A leucine on a helix of this DUF4258 domain-containing protein sat in the middle of the binding site, a greasy spot among polar and charged neighbours. A nanobody was modelled against it, and a script tried replacements, each time on the best design so far, called the template. Structures were computed rather than measured, and every verdict on binding is a prediction drawn from a modelled interface.

Target: MLLKRIGYFLIGASISSIGVYFFWQKKNATFDYGMDARTLKTIRIRERVYSNEAKKVMQTSDIDSLKIEKILNFGDVDFGKGKPRQKPCAEYFVTGKKELENVSLYISRCDSTSTIQKIMIQ

Starting nanobody: EVQLVESGGGLVQPGGSLRLSCAASGSISGFNLMAWYRQAPGKGRELVAGINRGGDTLYADSVKGRFTISRDNAKNTLYLQMNSLRPEDTAVYYCAFIDPIRVTGSDGRYWGQGTLVTVSS

Here is the predicted structure of the unmutated complex.
């Protein structure tokens, strides 16, 4: 009698925990996607500027404007490697995916411009 | 300086097709990236498709499998074939020719004036 009651409690607690876990995972995944996507959009909609260092990398490597757009549309933002709260310009570290996973951008996003400060190739 | 003129927009029913053209006043073969952007009412301009000097392409996820970018260097013309059109594709479509190294100014690109595409029954 008592063991059956404990068993039903544990089953119920397990089901509830599974439900909370999936909800939390879905919410976190949506939040992470939203933050990266919103940040990348704010960078893309601004006037684009390239530093002399970035232009030199583009001239001496196979990193062209198409690859830069791929990173800015589909890349990953590492907020810990940037300065997202810095004023007047936030700074973001963005890494490419798949064939561009060895390429990272350091970007200064100001009020009206986004400057590609550095292009880093691993 | 290069001047860009878009054409081929219009009203089309859902599921229909349109082919956009972007005629350039000079050679297009030297540009780092040639691209189509679109801007829906109340939204920012977004990349739709791009093609680089070497012929590599990029598509927004929302248009993959439906839109095809191409070019004809002899005619100095960029194309966008749009199939299976949806109401969400309604926007002004712009071409852009991009070379941050050679184009002076902070933007590094030339823009056309746009052509309207309306997808509605």
């Amino acid at each position: 009698m008592l063991l059956k009651r404990i068993g039903y409690f544990l089953i119920g607690a397990s089901i509830s925990s599974i439900g909370v876990y999936f909800f939390w995972q879905k919410k976190n995944a949506t939040f992470d996607y939203g933050m990266d996507a919103r940040t990348l959009k704010t960078i893309r909609i601004r006037e684009r500027v390239y530093s002399n260092e970035a232009k030199k990398v583009m001239q001496t490597s196979d990193i062209d404007s198409l690859k830069i757009e791929k990173i800015l549309n589909f890349g990953d933002v590492d907020f810990g490697k940037g300065k997202p709260r810095q004023k007047p310009c936030a700074e973001y570290f963005v890494t490419g995916k798949k064939e561009l996973e060895n390429v990272s951008l350091y970007i200064s996003r100001c009020d009206s411009t986004s400057t590609i400060q550095k292009i880093m190739i691993q | 300086e290069v001047q860009l003129v878009e054409s081929g927009g219009g009203l089309v029913q859902p599921g229909g097709s349109l082919r956009l053209s972007c005629a350039a006043s000079g050679s297009i073969s030297g540009f780092n990236l040639m691209a189509w952007y679109r801007q829906a009412p109340g939204k920012g301009r977004e990349l739709v498709a791009g093609i680089n000097r070497g012929g590599d392409t990029l598509y927004a996820d929302s248009v993959k499998g439906r839109f095809t970018i191409s070019r004809d260097n002899a005619k100095n013309t960029l194309y966008l074939q749009m199939n299976s059109l949806r109401p969400e594709d309604t926007a002004v479509y712009y071409c852009a020719f991009i070379d941050p190294i050679r184009v002076t100014g902070s933007d590094g690109r030339y823009w056309g004036q746009g052509t309207l595409v309306t997808v509605s029954s």

Numbering runs sequentially along each chain, without an antibody scheme. That leucine, target L66, lay against binder L33 in CDR1 and N52 and L58 in CDR2. The binder's CDR3 reached target Y50, M58 and the area around E47. All replacements were in the binder.

Trial 1, L33->H with L58->V, was predicted to impair binding severely. Both leucines had rested against target L66, and the variant found no reliable placement. A polar histidine and a shorter valine may have covered that hydrophobic spot poorly.

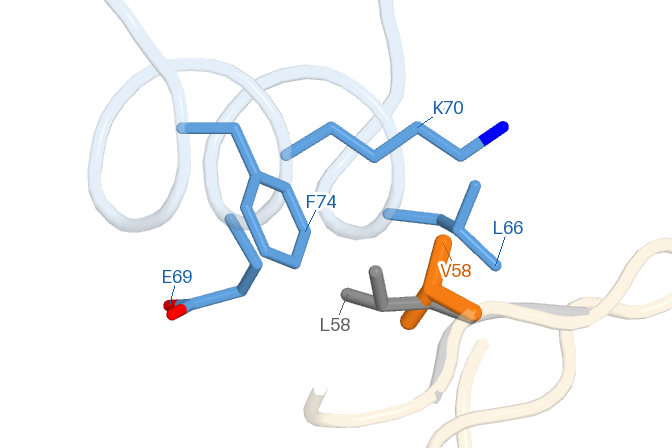
L58->V overlaid on the template's pose, with the old side chain gray, the new one orange, and target L66, E69, K70 and F74 blue. Here and below, any dashes link polar atoms that lie close in one sampled model; only those that persist from model to model count as bonds in the text.

Trial 2 paired I51->Y with D107->Q and was expected to hurt badly. Binder I51 had only grazed target L66, while D107 lay against target E47. The new pose was uncertain, and those modest contacts do not explain the loss.

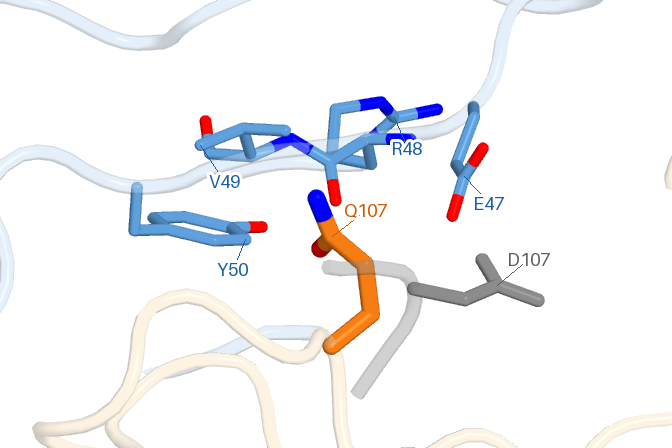
D107->Q on the template's pose, beside target E47, R48, V49 and Y50.

In trial 3, N52->P and D107->Y sharply impaired predicted binding. Binder N52 had hydrogen-bonded to target D64. Proline has no donor for that bond and constrains the backbone, which may be part of why no dependable pose emerged.

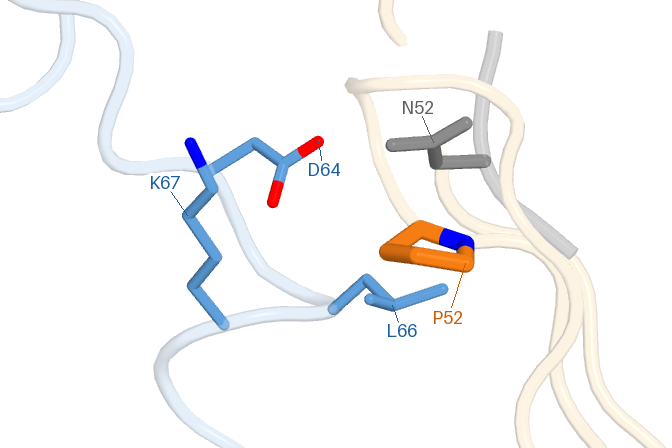
N52->P on the template's pose, near target D64, L66 and K67.

Trial 4, N52->G with D56->N, was expected to hurt greatly. Glycine lost the hydrogen bond to target D64, and position 56 only brushed the target before and after. Binder R53 gained hydrogen bonds to target S61 and D64, but CDR3 lost its hold on target E47. The new bonds apparently could not make up the difference.

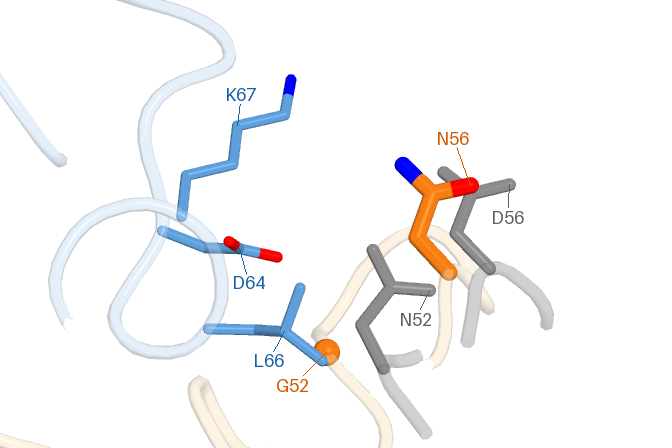
N52->G and D56->N with target D64, L66 and K67.

Trial 5 brought L58->G and D107->E, and predicted binding fell steeply. Binder L58 had spanned target L66, E69, K70 and F74. The variant could not be placed with confidence, plausibly because glycine has no side chain to fill that patch.

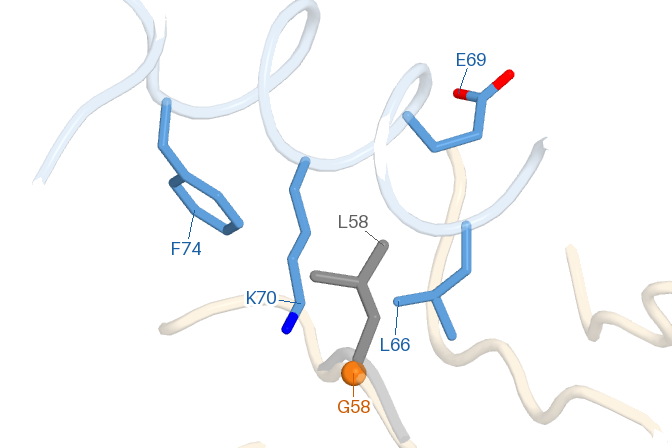
L58->G on the template's pose, facing target L66, E69, K70 and F74.

Trial 6, N52->Y with S106->R, was predicted to impair binding heavily. The old residues had hydrogen-bonded to target D64 and E47 respectively. Arginine might seem a good partner for glutamate, but both newcomers were much larger, and the complex had no clear pose.

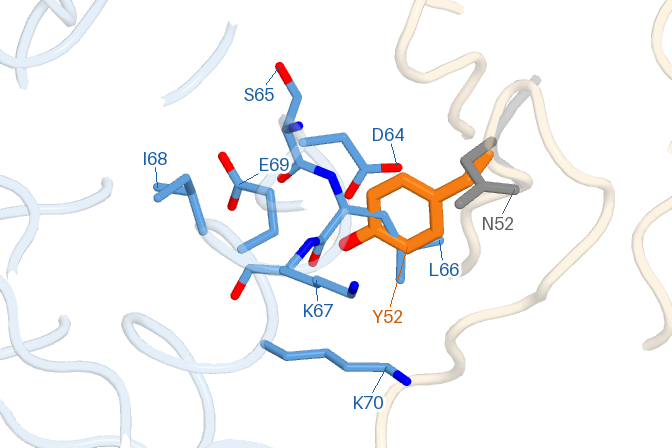
N52->Y on the template's pose, along target residues D64 through K70.

N32->Y and I51->A, in trial 7, were expected to hurt considerably. Binder N32 had hydrogen-bonded to both the backbone and side chain of target S65. An aromatic ring probably could not reproduce that close fit, though the resulting model was too uncertain to tell.

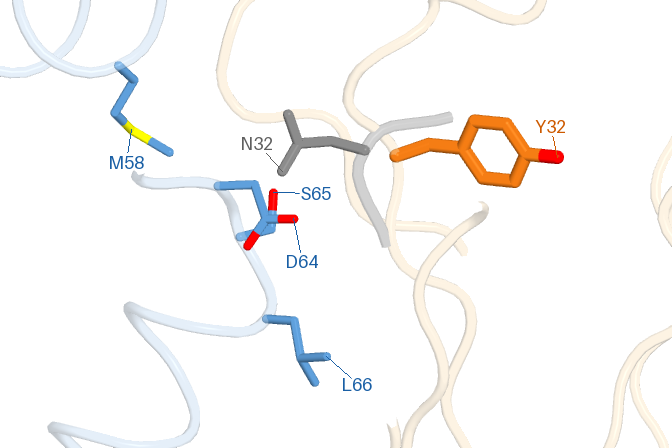
N32->Y with target M58, D64, S65 and L66.

Trial 8 combined D107->W with R109->F, for a large predicted loss in binding. Binder D107 had sat against target E47 and binder R109 near target R48, both like-charge pairings. Removing those charges yielded no trustworthy pose, perhaps because large aromatics suited this polar edge poorly.

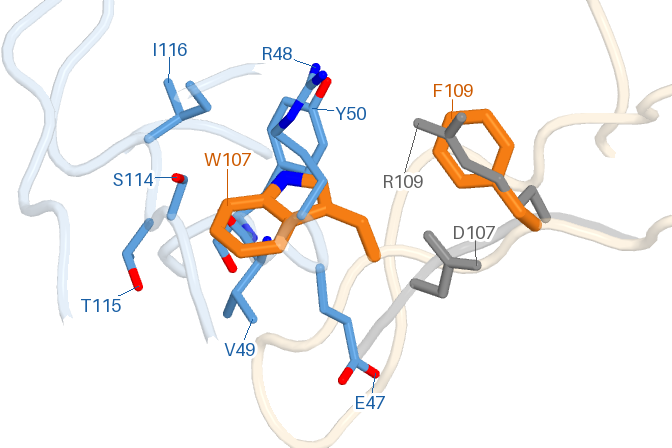
D107->W and R109->F on the template's pose, near target E47 through Y50 and S114 through I116.

Trial 9, N32->S with S106->D, was predicted to improve binding. The smaller serine kept the hydrogen bonds to target S65 while no longer pressing on target D64. Binder positions 106 and 107 let go of target E47, possibly through repulsion between acids. Binder R109 lost its like-charge encounter with target R48, and framework L47 settled against target E69. Either replacement could have driven the gain, and both entered the template.

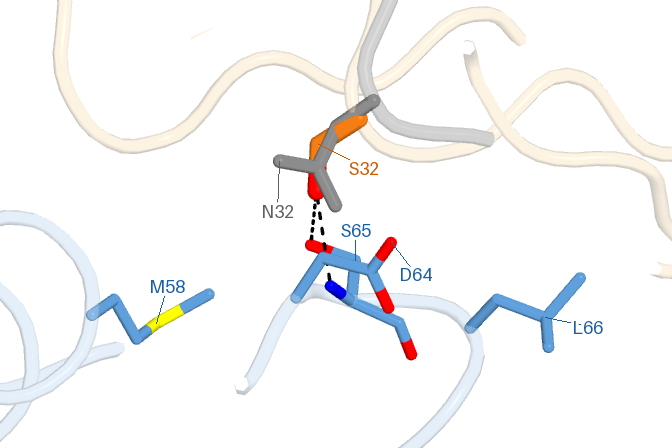
N32->S with target M58, D64, S65 and L66.

Trial 10 made I101->L and R109->H, which together were expected to help. In the template, I101 touched target M58 and Q59; leucine, branching farther from the backbone, also reached target K55. R109 had by now formed a hydrogen bond to the backbone of target R48, whereas histidine only skimmed target R48 and Y50. Broader packing or less positive charge near R48 could explain the result. Both replacements were carried forward.

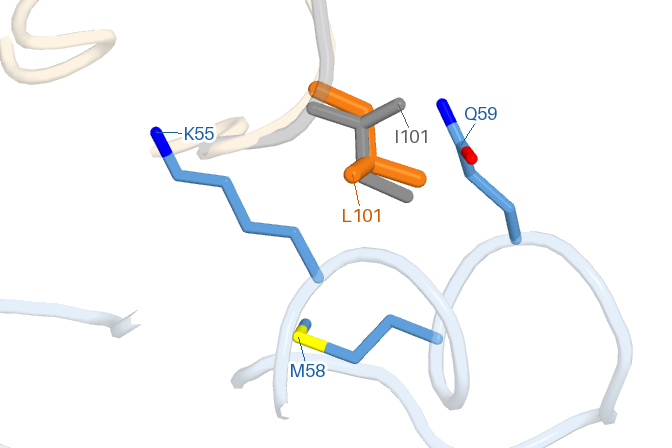
I101->L with target K55, M58 and Q59.

In trial 11, L33->I and I98->A were predicted to impair binding greatly. Binder L33 had nestled against target S65 and L66, while I98 scarcely reached S65. No convincing pose remained. Altered branching at 33 or lost support for CDR3 at 98 might have been responsible.

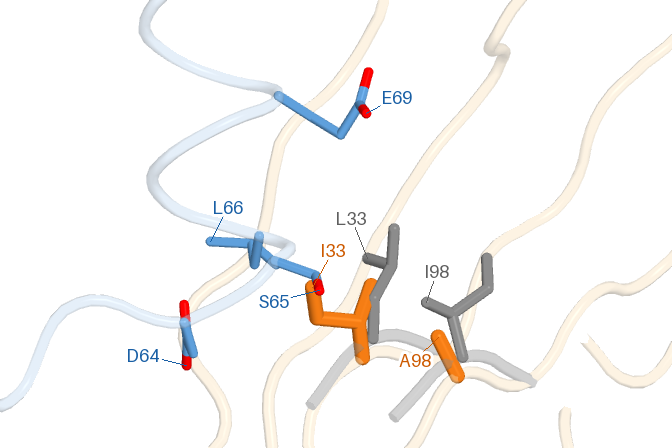
L33->I and I98->A on the template's pose, near target D64, S65, L66 and E69.

Trial 12, N52->E with L101->E, was expected to hurt severely. One glutamate replaced the hydrogen-bond partner of acidic target D64, and the other replaced the leucine against target M58. Charge repulsion and lost hydrophobic packing are both plausible, although the variant's placement was unresolved.

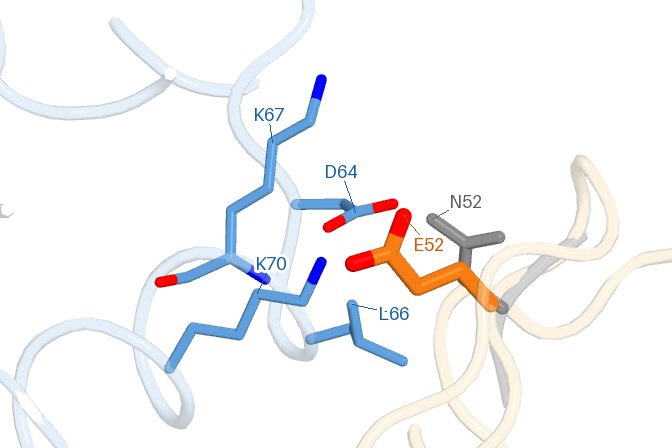
N52->E on the template's pose, near target D64, L66, K67 and K70.

With D56->T and L101->A in trial 13, predicted binding dropped far below the template's. Binder D56, once marginal, now leaned on target L66 and formed a salt bridge with target K70. Threonine lacks that charge, and alanine was probably too short to span target K55, M58 and Q59. The pose became unreliable.

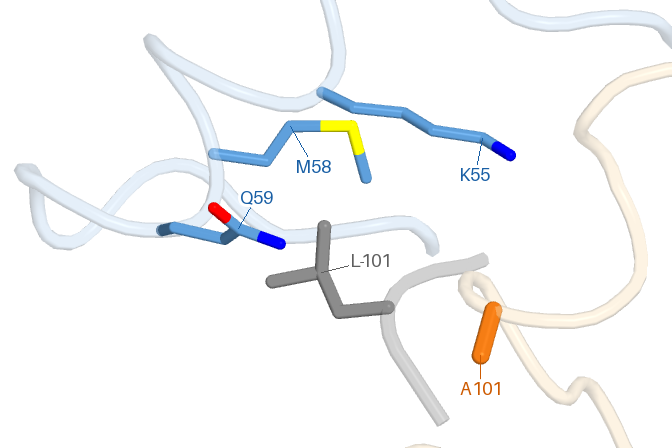
L101->A with target K55, M58 and Q59.

Trial 14 introduced S32->W and D107->N and was expected to hurt substantially. Tryptophan lay against target M58 and D64 but gave up the hydrogen bonds to target S65, while position 107, previously free, met target V49. Binder L47 lost target E69, and binder D56 lost its bridge to target K70, suggesting that the interface had shifted to accommodate the ring.

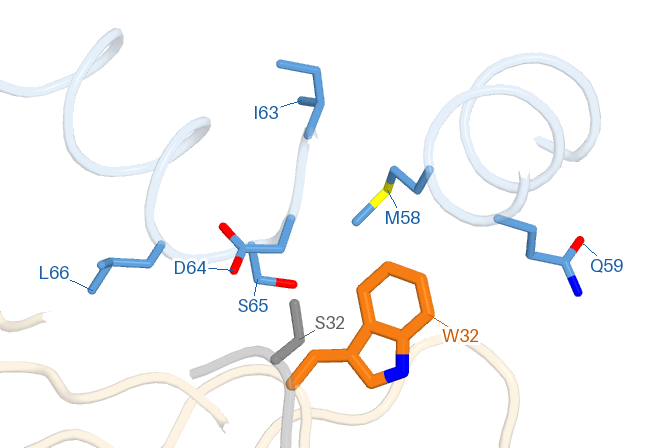
S32->W with target M58, Q59, I63, D64, S65 and L66.

Trial 15, L58->Y with L101->F, was predicted to impair binding strongly. Binder L58 had fitted among target L66, E69, K70, N73 and F74, and L101 against the helix carrying target M58. The aromatic pair gave no firm pose, hinting that shape mattered as well as hydrophobicity.

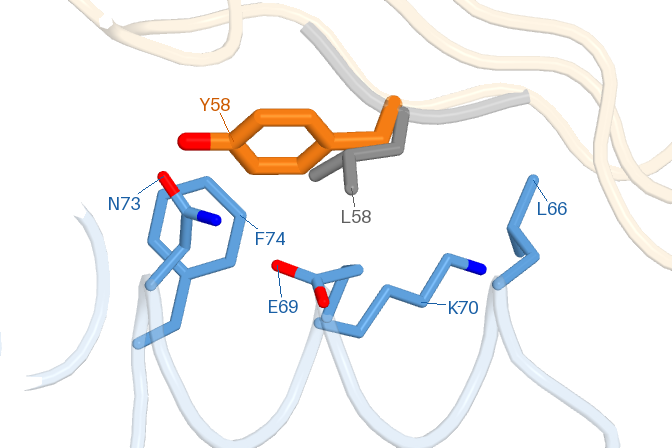
L58->Y on the template's pose, facing target L66, E69, K70, N73 and F74.

In trial 16, D56->A and P100->S were expected to hurt a great deal. Alanine removed the charge that paired with target K70, and serine replaced a rigid ring resting on target Y50 and M58. Either loss could have contributed to the poorly defined pose.

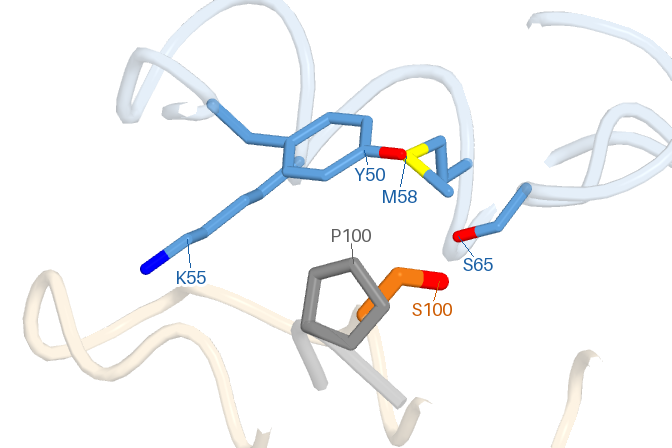
P100->S on the template's pose, near target Y50, K55, M58 and S65.

The best design was the template from trial 10, carrying N32->S, I101->L, S106->D and R109->H. It was predicted to bind far better than the starting nanobody. Its confidently modelled interface also included a salt bridge from framework E46 to target K41.

Final nanobody: EVQLVESGGGLVQPGGSLRLSCAASGSISGFSLMAWYRQAPGKGRELVAGINRGGDTLYADSVKGRFTISRDNAKNTLYLQMNSLRPEDTAVYYCAFIDPLRVTGDDGHYWGQGTLVTVSS

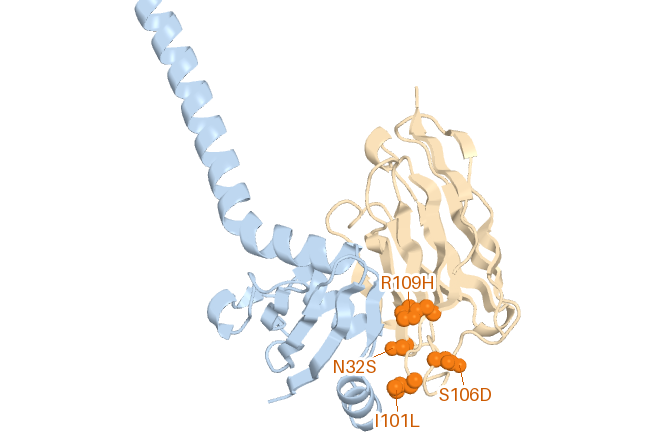
The whole final complex, with the target pale blue, the binder pale orange, and side chains that differ from the start as orange spheres.

The predictions favor a binder that surrounds target L66 with leucines at 33 and 58, and covers the patch around target M58 with proline at 100 and leucine at 101. Around these they favor compact polar residues: serine at 32 for target S65, asparagine at 52 for target D64, and aspartate at 56 for target K70. Framework E46 and L47 add support, while contact with target E47 appears dispensable.

Because replacements came in pairs, these single-position preferences remain inferences. Taken together, the predictions argue against aromatics at binder positions 32, 52, 58 and 101, against trimming the packing residues, and against giving up the polar partners of target D64, S65 and K70.